Client: The target is Si:dkey-83f18.10, from Otophysi: MAQSLHFPLLLIALCSISECVQRQYHFINEKKTWTEAQSYCREKYTDLATVDNMNDMKQLMTSVNNEQIWFGLQRTGVYNYNWSSDKLIVIQQNLSWSEALRYCRQNHVDLVSVQSVEIQYKVMNVVKLASTEAVWLGLRHSCALGIWFWVSGETVCYQNWAPGYGTSEEDCEPTVRSGAVQSGGDQTWISHPETHKLNFICRNY

The starting nanobody, numbered sequentially, is: QLQLVESGGGLVQAGGSMRLSCAASRNSAEFARGWHRQAPGKQRELVAKITQGFSSIADSVKGRFTISRDNTKNTVYLQMNSLKVEDTAVYYCAALTRRDLKFYWGQGTQVTVSS

This is the structural model for those sequences.
């Protein structure tokens, strides 16, 4: 009986840190499985890197001595170059922010992170499906540290706050606030107490 | 579990300086690390924070306190200058980690400013 040996593919990992001016990438000089690489990058940096322009890709490829590297691939397969085109899914259930987060992490990847104007345009298209006036994003305020952050680990660089929202000193009574996008109007971001029940957007990438 | 250990507190005369340190038990990615203080009978207040991209200082201590980070030691410092009696408090380090979205608090270090 010939049994296939399935050695886990061990590649160096490319981790990213989101910065407001320019992305930074760090090569991890240890071979890892994809799952190990993702856990490592999420623990020590931000996440596995997503490289979205040709010039950055060319520079990175010359730095790695022709080694294959882990990028922010979907969990569905090794070498599956499937940073998902599938995108953003409006969930038409009215859930609190924490319930929405759990739903997205159980059924998809995470609540949406709006890192760029391009993603904001995609959000504006899908929120037309929402049945609530605001739709939860993966955006949360920390009352202890006075910062807004994406729960997927990115720093908030691109911003689309409605006037009067998104300050470091949010009103934390009676509870912490989270970020939502208005489903109508100019579709800017507002904050809500996280206990409010709203539709929400999961990402599949 | 991440542990935060503060050090550097003690007694200092008004007008003096002191540097607090907050060492983390492991190298974990953080959204921010910060310093709170709590004077007797008062609520904790955030006095300084540092992220990967910026730092900020509370208005009540702006111009006197600064915050810095040494990534090689996983340590954040609070430099306190021109200390006043009202700066007397227990100073707590706090961190928000990226992975588990939880706050971690240190045990605190006492700073006493005498006149």
């Amino acid at each position: 009986m010939a049994q296939s040996l399935h050695f886990p593919l061990l590649l160096i990992a490319l981790c990213s840190i989101s910065e407001c001016v320019q992305r930074q990438y760090h090569f991890i000089n240890e071979k890892k499985t994809w799952t190990e690489a993702q856990s490592y990058c999420r623990e020590k940096y931000t996440d596995l890197a997503t490289v979205d322009n040709m010039n950055d890709m060319k520079q990175l490829m010359t730095s790695v001595n022709n080694e294959q590297i882990w990028f922010g691939l979907q969990r569905t397969g090794v070498y599956n170059y499937n940073w998902s085109s599938d995108k953003l899914i409006v969930i038409q259930q009215n859930l609190s922010w924490s319930e929405a987060l759990r739903y997205c992490r159980q059924n998809h990847v995470d609540l949406v992170s709006v890192q760029s104007v391009e993603i904001q345009y995609k959000v504006m298209n899908v929120v037309k499906l929402a049945s609530t006036e605001a739709v939860w994003l993966g955006l949360r305020h920390s009352c202890a540290l006075g910062i807004w952050f994406w729960v997927s680990g990115e720093t908030v660089c691109y911003q689309n706050w409605a006037p009067g929202y998104g300050t470091s000193e949010e009103d934390c009574e009676p509870t912490v606030r989270s970020g939502a996008v208005q489903s109508g109007g100019d579709q800017t971001w507002i904050s809500h107490p996280e206990t409010h029940k709203l539709n929400f957007i999961c990402r599949n990438y | 579990q991440l542990q935060l250990v503060e050090s550097g507190g003690g007694l200092v005369q008004a007008g003096g300086s002191m540097r607090l340190s907050c060492a983390a038990s492991r190298n974990s990615a953080e959204f921010a690390r910060g310093w709170h203080r709590q004077a007797p009978g008062k609520q904790r207040e955030l006095v300084a924070k540092i992220t990967q991209g910026f730092s900020s200082i509370a208005d009540s201590v702006k111009g006197r306190f600064t915050i810095s980070r040494d990534n090689t030691k996983n340590t954040v410092y609070l430099q306190m200058n021109s200390l006043k009696v009202e700066d007397t408090a227990v100073y707590y380090c706090a961190a928000l980690t990226r992975r588990d979205l939880k706050f971690y608090w240190g045990q605190g270090t006492q700073v006493t400013v005498s006149s």

Consultant: Every structure and binding outcome here is computed, not measured.

Client: What happens with phenylalanine 31 to isoleucine and leucine 96 to tyrosine in the binder?

Consultant: The mutant is predicted to bind far more weakly. Phe31 in CDR1 and Leu96 in CDR3 both originally rest against target Phe149. Reshaping them may spoil that hydrophobic fit, but the mutant cannot be placed reliably.

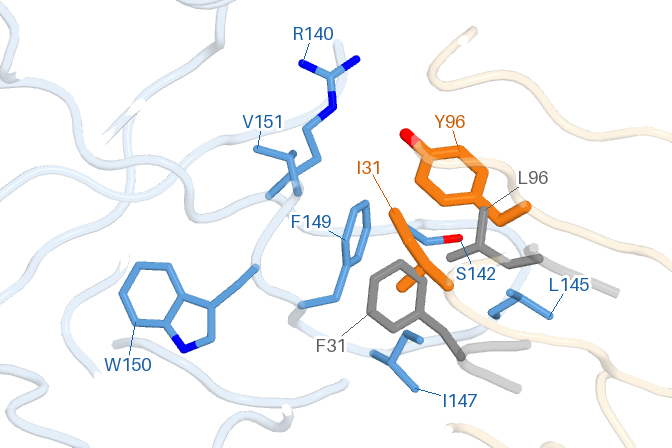
Phenylalanine 31 to isoleucine and leucine 96 to tyrosine, with old side chains gray, new ones orange and target residues, including Phe149, blue. Each close-up shows one of several predicted models, with close polar atoms joined by dashes; the text goes by what most predictions agree on, which may be fewer bonds.

Client: And leucine 96 to valine with arginine 98 to histidine?

Consultant: The calculation strongly disfavors it. Arg98, in CDR3, normally hydrogen-bonds to the backbone of target Gly153. Both replacements shorten the loop's reach, though without a trustworthy pose neither can be singled out.

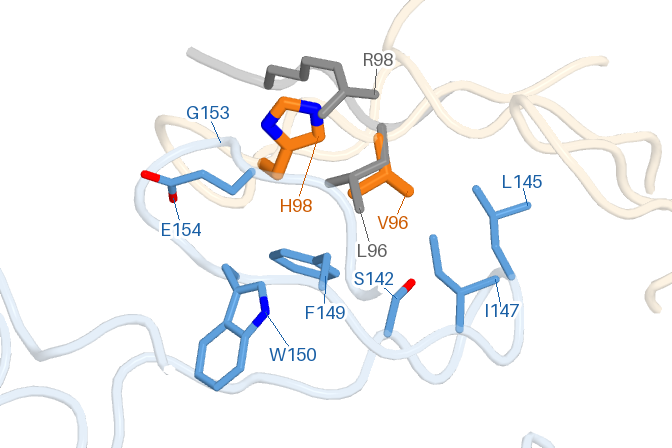
Leucine 96 to valine and arginine 98 to histidine, near target Phe149 and Gly153.

Client: What about alanine 94 to tyrosine with arginine 98 to threonine?

Consultant: It is expected to be a much weaker binder, and its placement is uncertain. Ala94 in CDR3 only grazes target Leu145. Tyrosine might crowd that spot, while threonine may fall short of target Gly153.

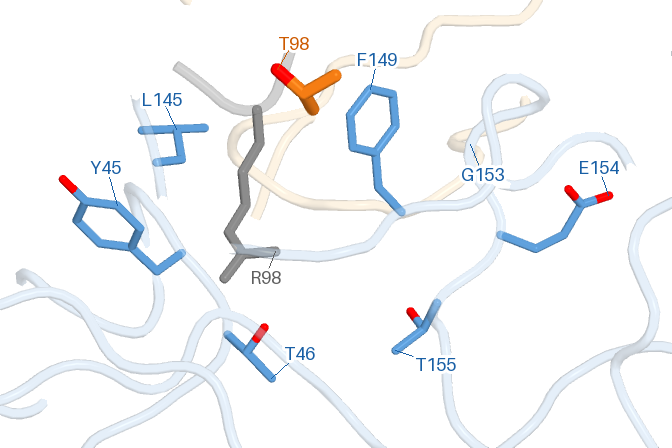
Arginine 98 to threonine, near target Thr46 and Gly153.

Client: Alanine 29 to glycine with arginine 99 to leucine?

Consultant: It is about level by the score, so the start remains the incumbent. Position 29 in CDR1 loses a backbone hydrogen bond to target Glu43, and position 99 in CDR3 loses its salt bridge to the same residue. New contacts, Leu99 with target Ser39 and Arg98 with target Arg42, may compensate.

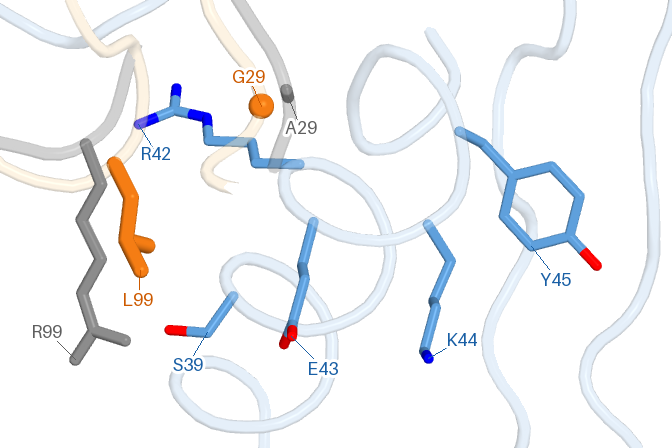
Alanine 29 to glycine and arginine 99 to leucine, near target Ser39 and Glu43.

Client: How does phenylalanine 31 to lysine with lysine 49 to valine fare?

Consultant: It is computed to be highly unfavorable, and no dependable complex emerges. A charge replaces the ring lying against target Phe149, and valine cannot make the hydrogen bonds that Lys49 in CDR2 donates to the backbone of target Leu145 and Gly146. Either loss could matter.

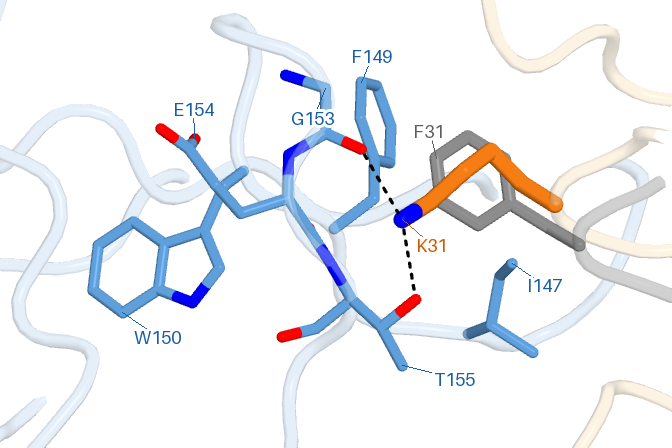
Phenylalanine 31 to lysine, near target Phe149 and Glu154.

Client: Arginine 98 to leucine with leucine 101 to asparagine?

Consultant: This mutant is far inferior by the score, with no reliable structure. Leu101 in CDR3 covers target Phe149 and Val151, a greasy surface that probably suits a polar amide poorly. Its effect cannot be separated from the replacement at 98.

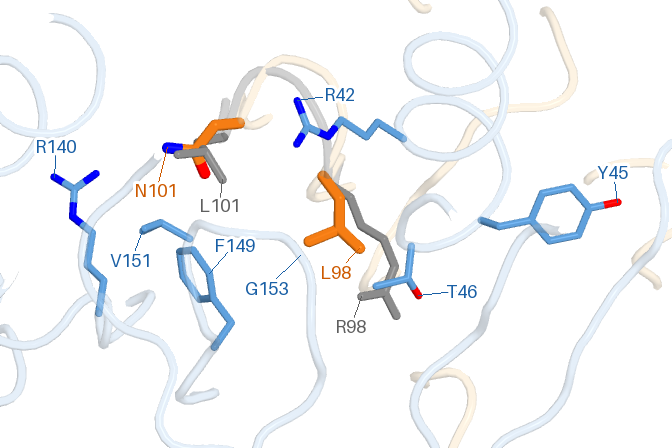
Arginine 98 to leucine and leucine 101 to asparagine, overlaid on the earlier pose near target Phe149 and Val151.

Client: What of serine 28 to alanine with alanine 32 to valine, both in CDR1?

Consultant: It is predicted to bind more weakly. Position 28 loses a marginal touch with target Glu43, while Val32 reaches target Ile147 as well as Leu145. However, the binder shifts, parting Phe31 from target Phe149 and breaking Ala29's bond to target Glu43. Those losses may outweigh the added packing.

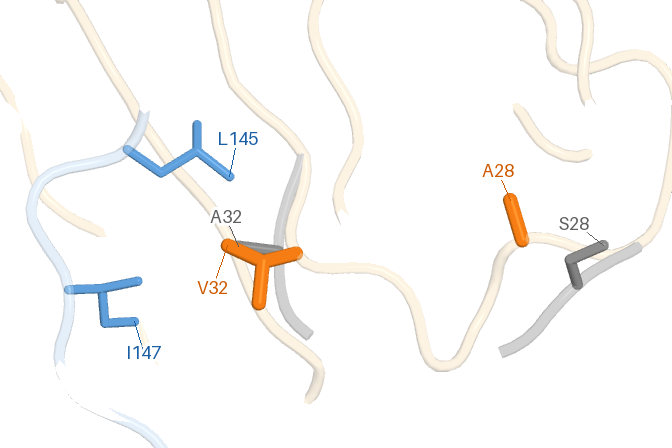
Serine 28 to alanine and alanine 32 to valine, with target Leu145 and Ile147 and the old binder overlaid on the new pose.

Client: Asparagine 27 to tryptophan with arginine 98 to lysine?

Consultant: Predicted binding is essentially unchanged. In CDR1, Trp27 trades a backbone hydrogen bond to target Lys44 for packing against target Arg42 and Asp47. Lys98 forms a salt bridge with target Glu19 and a hydrogen bond to Thr155, but Ala29 and Arg99 release target Glu43. The exchanges seem to cancel, and the incumbent stays.

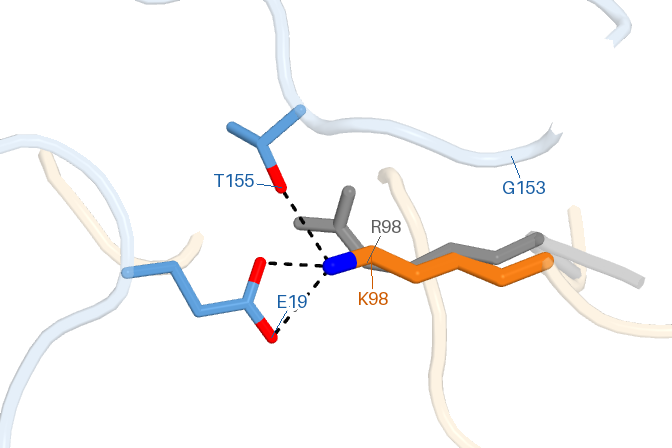
Arginine 98 to lysine, near target Glu19 and Thr155, with the old binder overlaid on the new pose.

Client: And leucine 101 to alanine?

Consultant: It is predicted to bind more tightly and becomes the incumbent. Alanine still touches target Phe149 and Val151, so a small nonpolar group apparently suffices. Arg99 loses its salt bridge to target Glu43, and the contacts alone do not explain the gain.

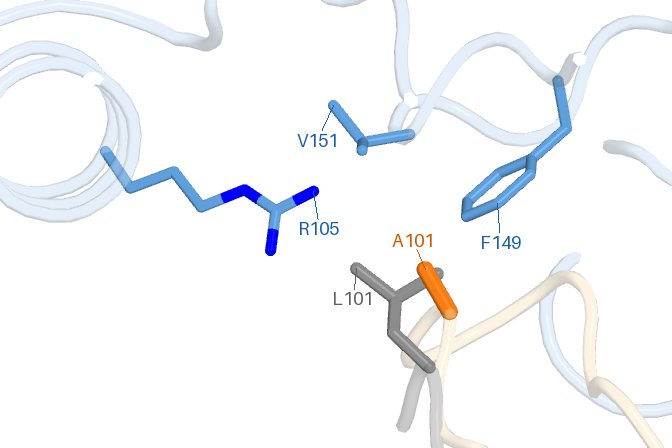
Leucine 101 to alanine, near target Phe149 and Val151.

Client: Alanine 29 to tryptophan with phenylalanine 103 to aspartate?

Consultant: The calculation favors this mutant, and both replacements carry forward. Trp29 gives up the bond to target Glu43, instead lying against target Arg42 and Asp47 and hydrogen-bonding to the Thr46 backbone. In CDR3, Asp103 keeps contact with target Ala144 and adds a hydrogen bond to Ser142, which phenylalanine's ring cannot offer. Either replacement could be responsible.

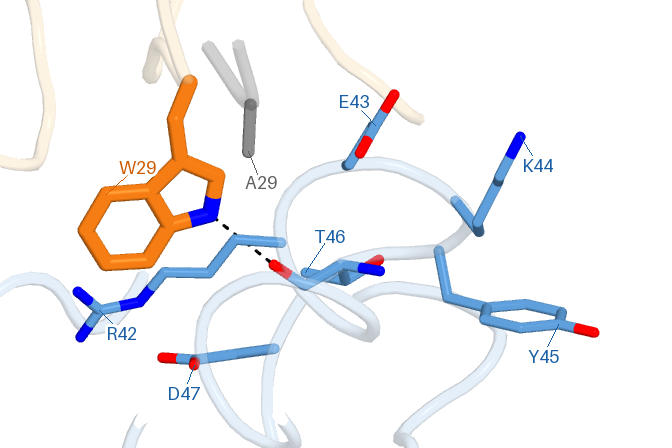
Alanine 29 to tryptophan, near target Arg42, Thr46 and Asp47.

Client: How about leucine 96 to phenylalanine with arginine 98 to histidine?

Consultant: It is expected to be a weaker binder. Phe96 loses leucine's contacts with target Leu145 and Ile147. His98 finds target Arg105 and Val151 but lacks the salt bridge that the incumbent's Arg98 makes with target Glu19. The binder moves, perhaps to accommodate the rings, and Trp29 loses its new contacts.

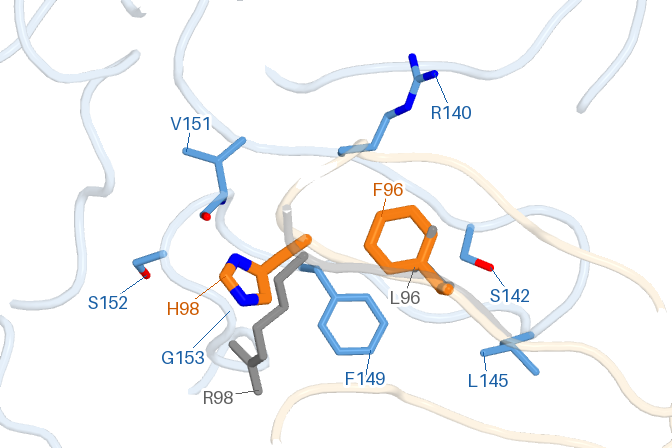
Leucine 96 to phenylalanine and arginine 98 to histidine, near target Phe149 and Val151, with the old binder overlaid on the new pose.

Client: Phenylalanine 31 to serine with aspartate 103 to glutamate?

Consultant: It is computed to be roughly neutral, so neither is kept. The longer Glu103 adds hydrogen bonds to the backbone of target Cys143 and Ala144. Possibly offsetting this, Ser31 touches only target Phe149, and a shifted pose pulls Trp29 from its partners.

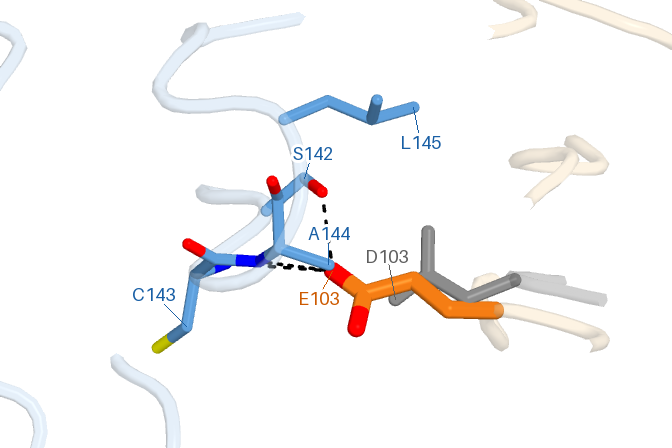
Aspartate 103 to glutamate, near target Ser142, Cys143 and Ala144.

Client: Alanine 94 to leucine with arginine 98 to leucine?

Consultant: This mutant is superior by the score and takes over as the incumbent. Leu94 packs against target Leu145, which alanine scarcely reaches. Leu98 gives up the salt bridge to target Glu19 but covers target Phe149, Val151 and Gly153, while its backbone hydrogen-bonds to target Arg105. Fuller hydrophobic packing plausibly explains the pair's gain. Leu98 also appears in the disfavored Asn101 mutant, which casts suspicion on that asparagine, although the backgrounds differ.

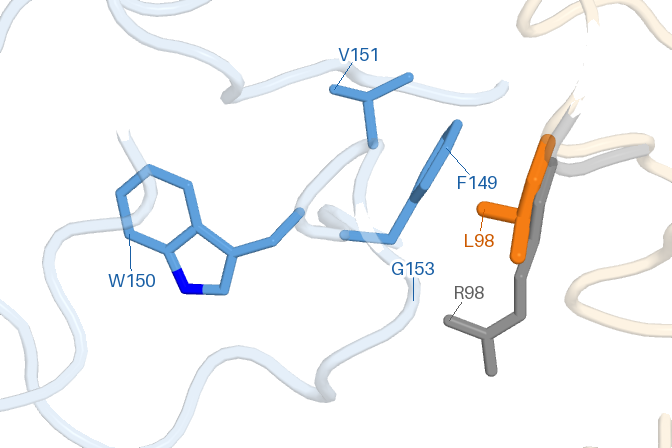
Arginine 98 to leucine, near target Phe149 and Val151, with the old binder overlaid on the new pose.

Client: Leucine 96 to tyrosine with aspartate 100 to threonine?

Consultant: It is predicted to bind far more weakly, with no convincing pose. Asp100 in CDR3 has no persistent target partner, whereas Leu96 nestles against target Ser142, Leu145 and Phe149. The bulky tyrosine is therefore the likelier cause.

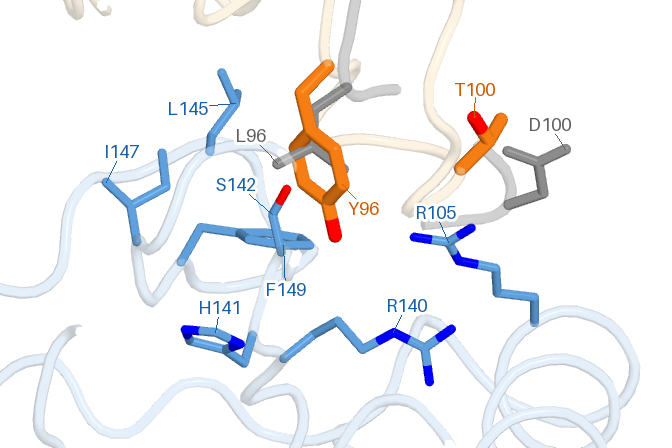
Leucine 96 to tyrosine and aspartate 100 to threonine, with target Ser142, Leu145 and Phe149.

Client: Arginine 33 to tyrosine with leucine 96 to tyrosine?

Consultant: It is heavily disfavored by the calculation and cannot be positioned with confidence. Arg33 in CDR1 merely brushes target Leu145. Every mutant carrying Tyr96 fares badly, suggesting a poor fit, though that replacement never appears alone.

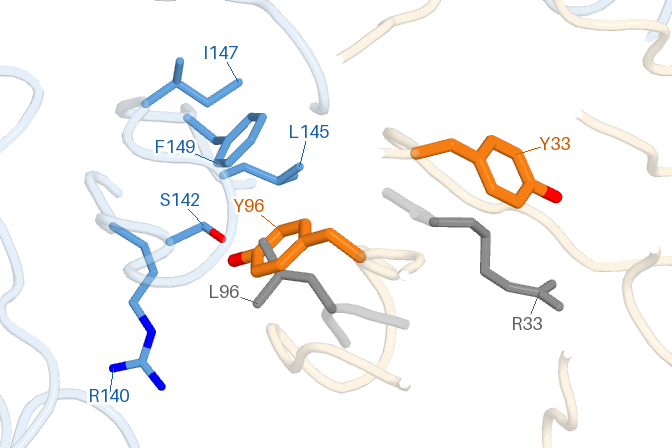
Arginine 33 to tyrosine and leucine 96 to tyrosine, near target Leu145 and Phe149.

Client: Which design is best overall?

Consultant: The one carrying Trp29, Leu94, Leu98, Ala101 and Asp103, which has a confidently modelled interface and is predicted to bind far more tightly than the start: QLQLVESGGGLVQAGGSMRLSCAASRNSWEFARGWHRQAPGKQRELVAKITQGFSSIADSVKGRFTISRDNTKNTVYLQMNSLKVEDTAVYYCLALTLRDAKDYWGQGTQVTVSS

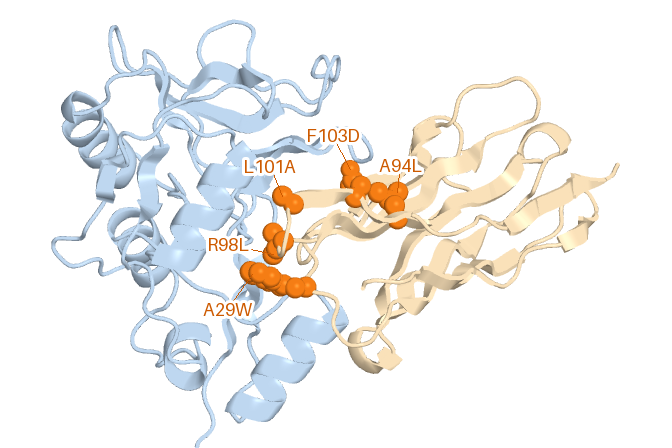
The final complex, with the target pale blue, the binder pale orange and side chains differing from the start as orange spheres.

Client: So what does this target want from a binder?

Consultant: The predictions favor nonpolar cover over target Leu145, Ile147, Phe149 and Val151, supplied by the binder's Phe31, framework Leu46, leucines at 94, 96 and 98, and a small alanine at 101. Around that patch, they favor hydrogen-bonding groups: His36 and Lys49 to the backbone of target Ala144 and Leu145, and Asp103 to target Ser142. Target Arg105 ends up against the Trp29 ring and bonded to the binder's backbone at 98 and 99. Of the retained replacements, only Ala101 is shown to be favorable on its own.

The predictions argue against replacing Leu96 with an aromatic residue or valine. More tentatively, since all come from paired replacements, they disfavor Lys31, Val32, Val49, Tyr94 and Asn101 in the binder. Salt bridges to target Glu19 and Glu43 appear dispensable.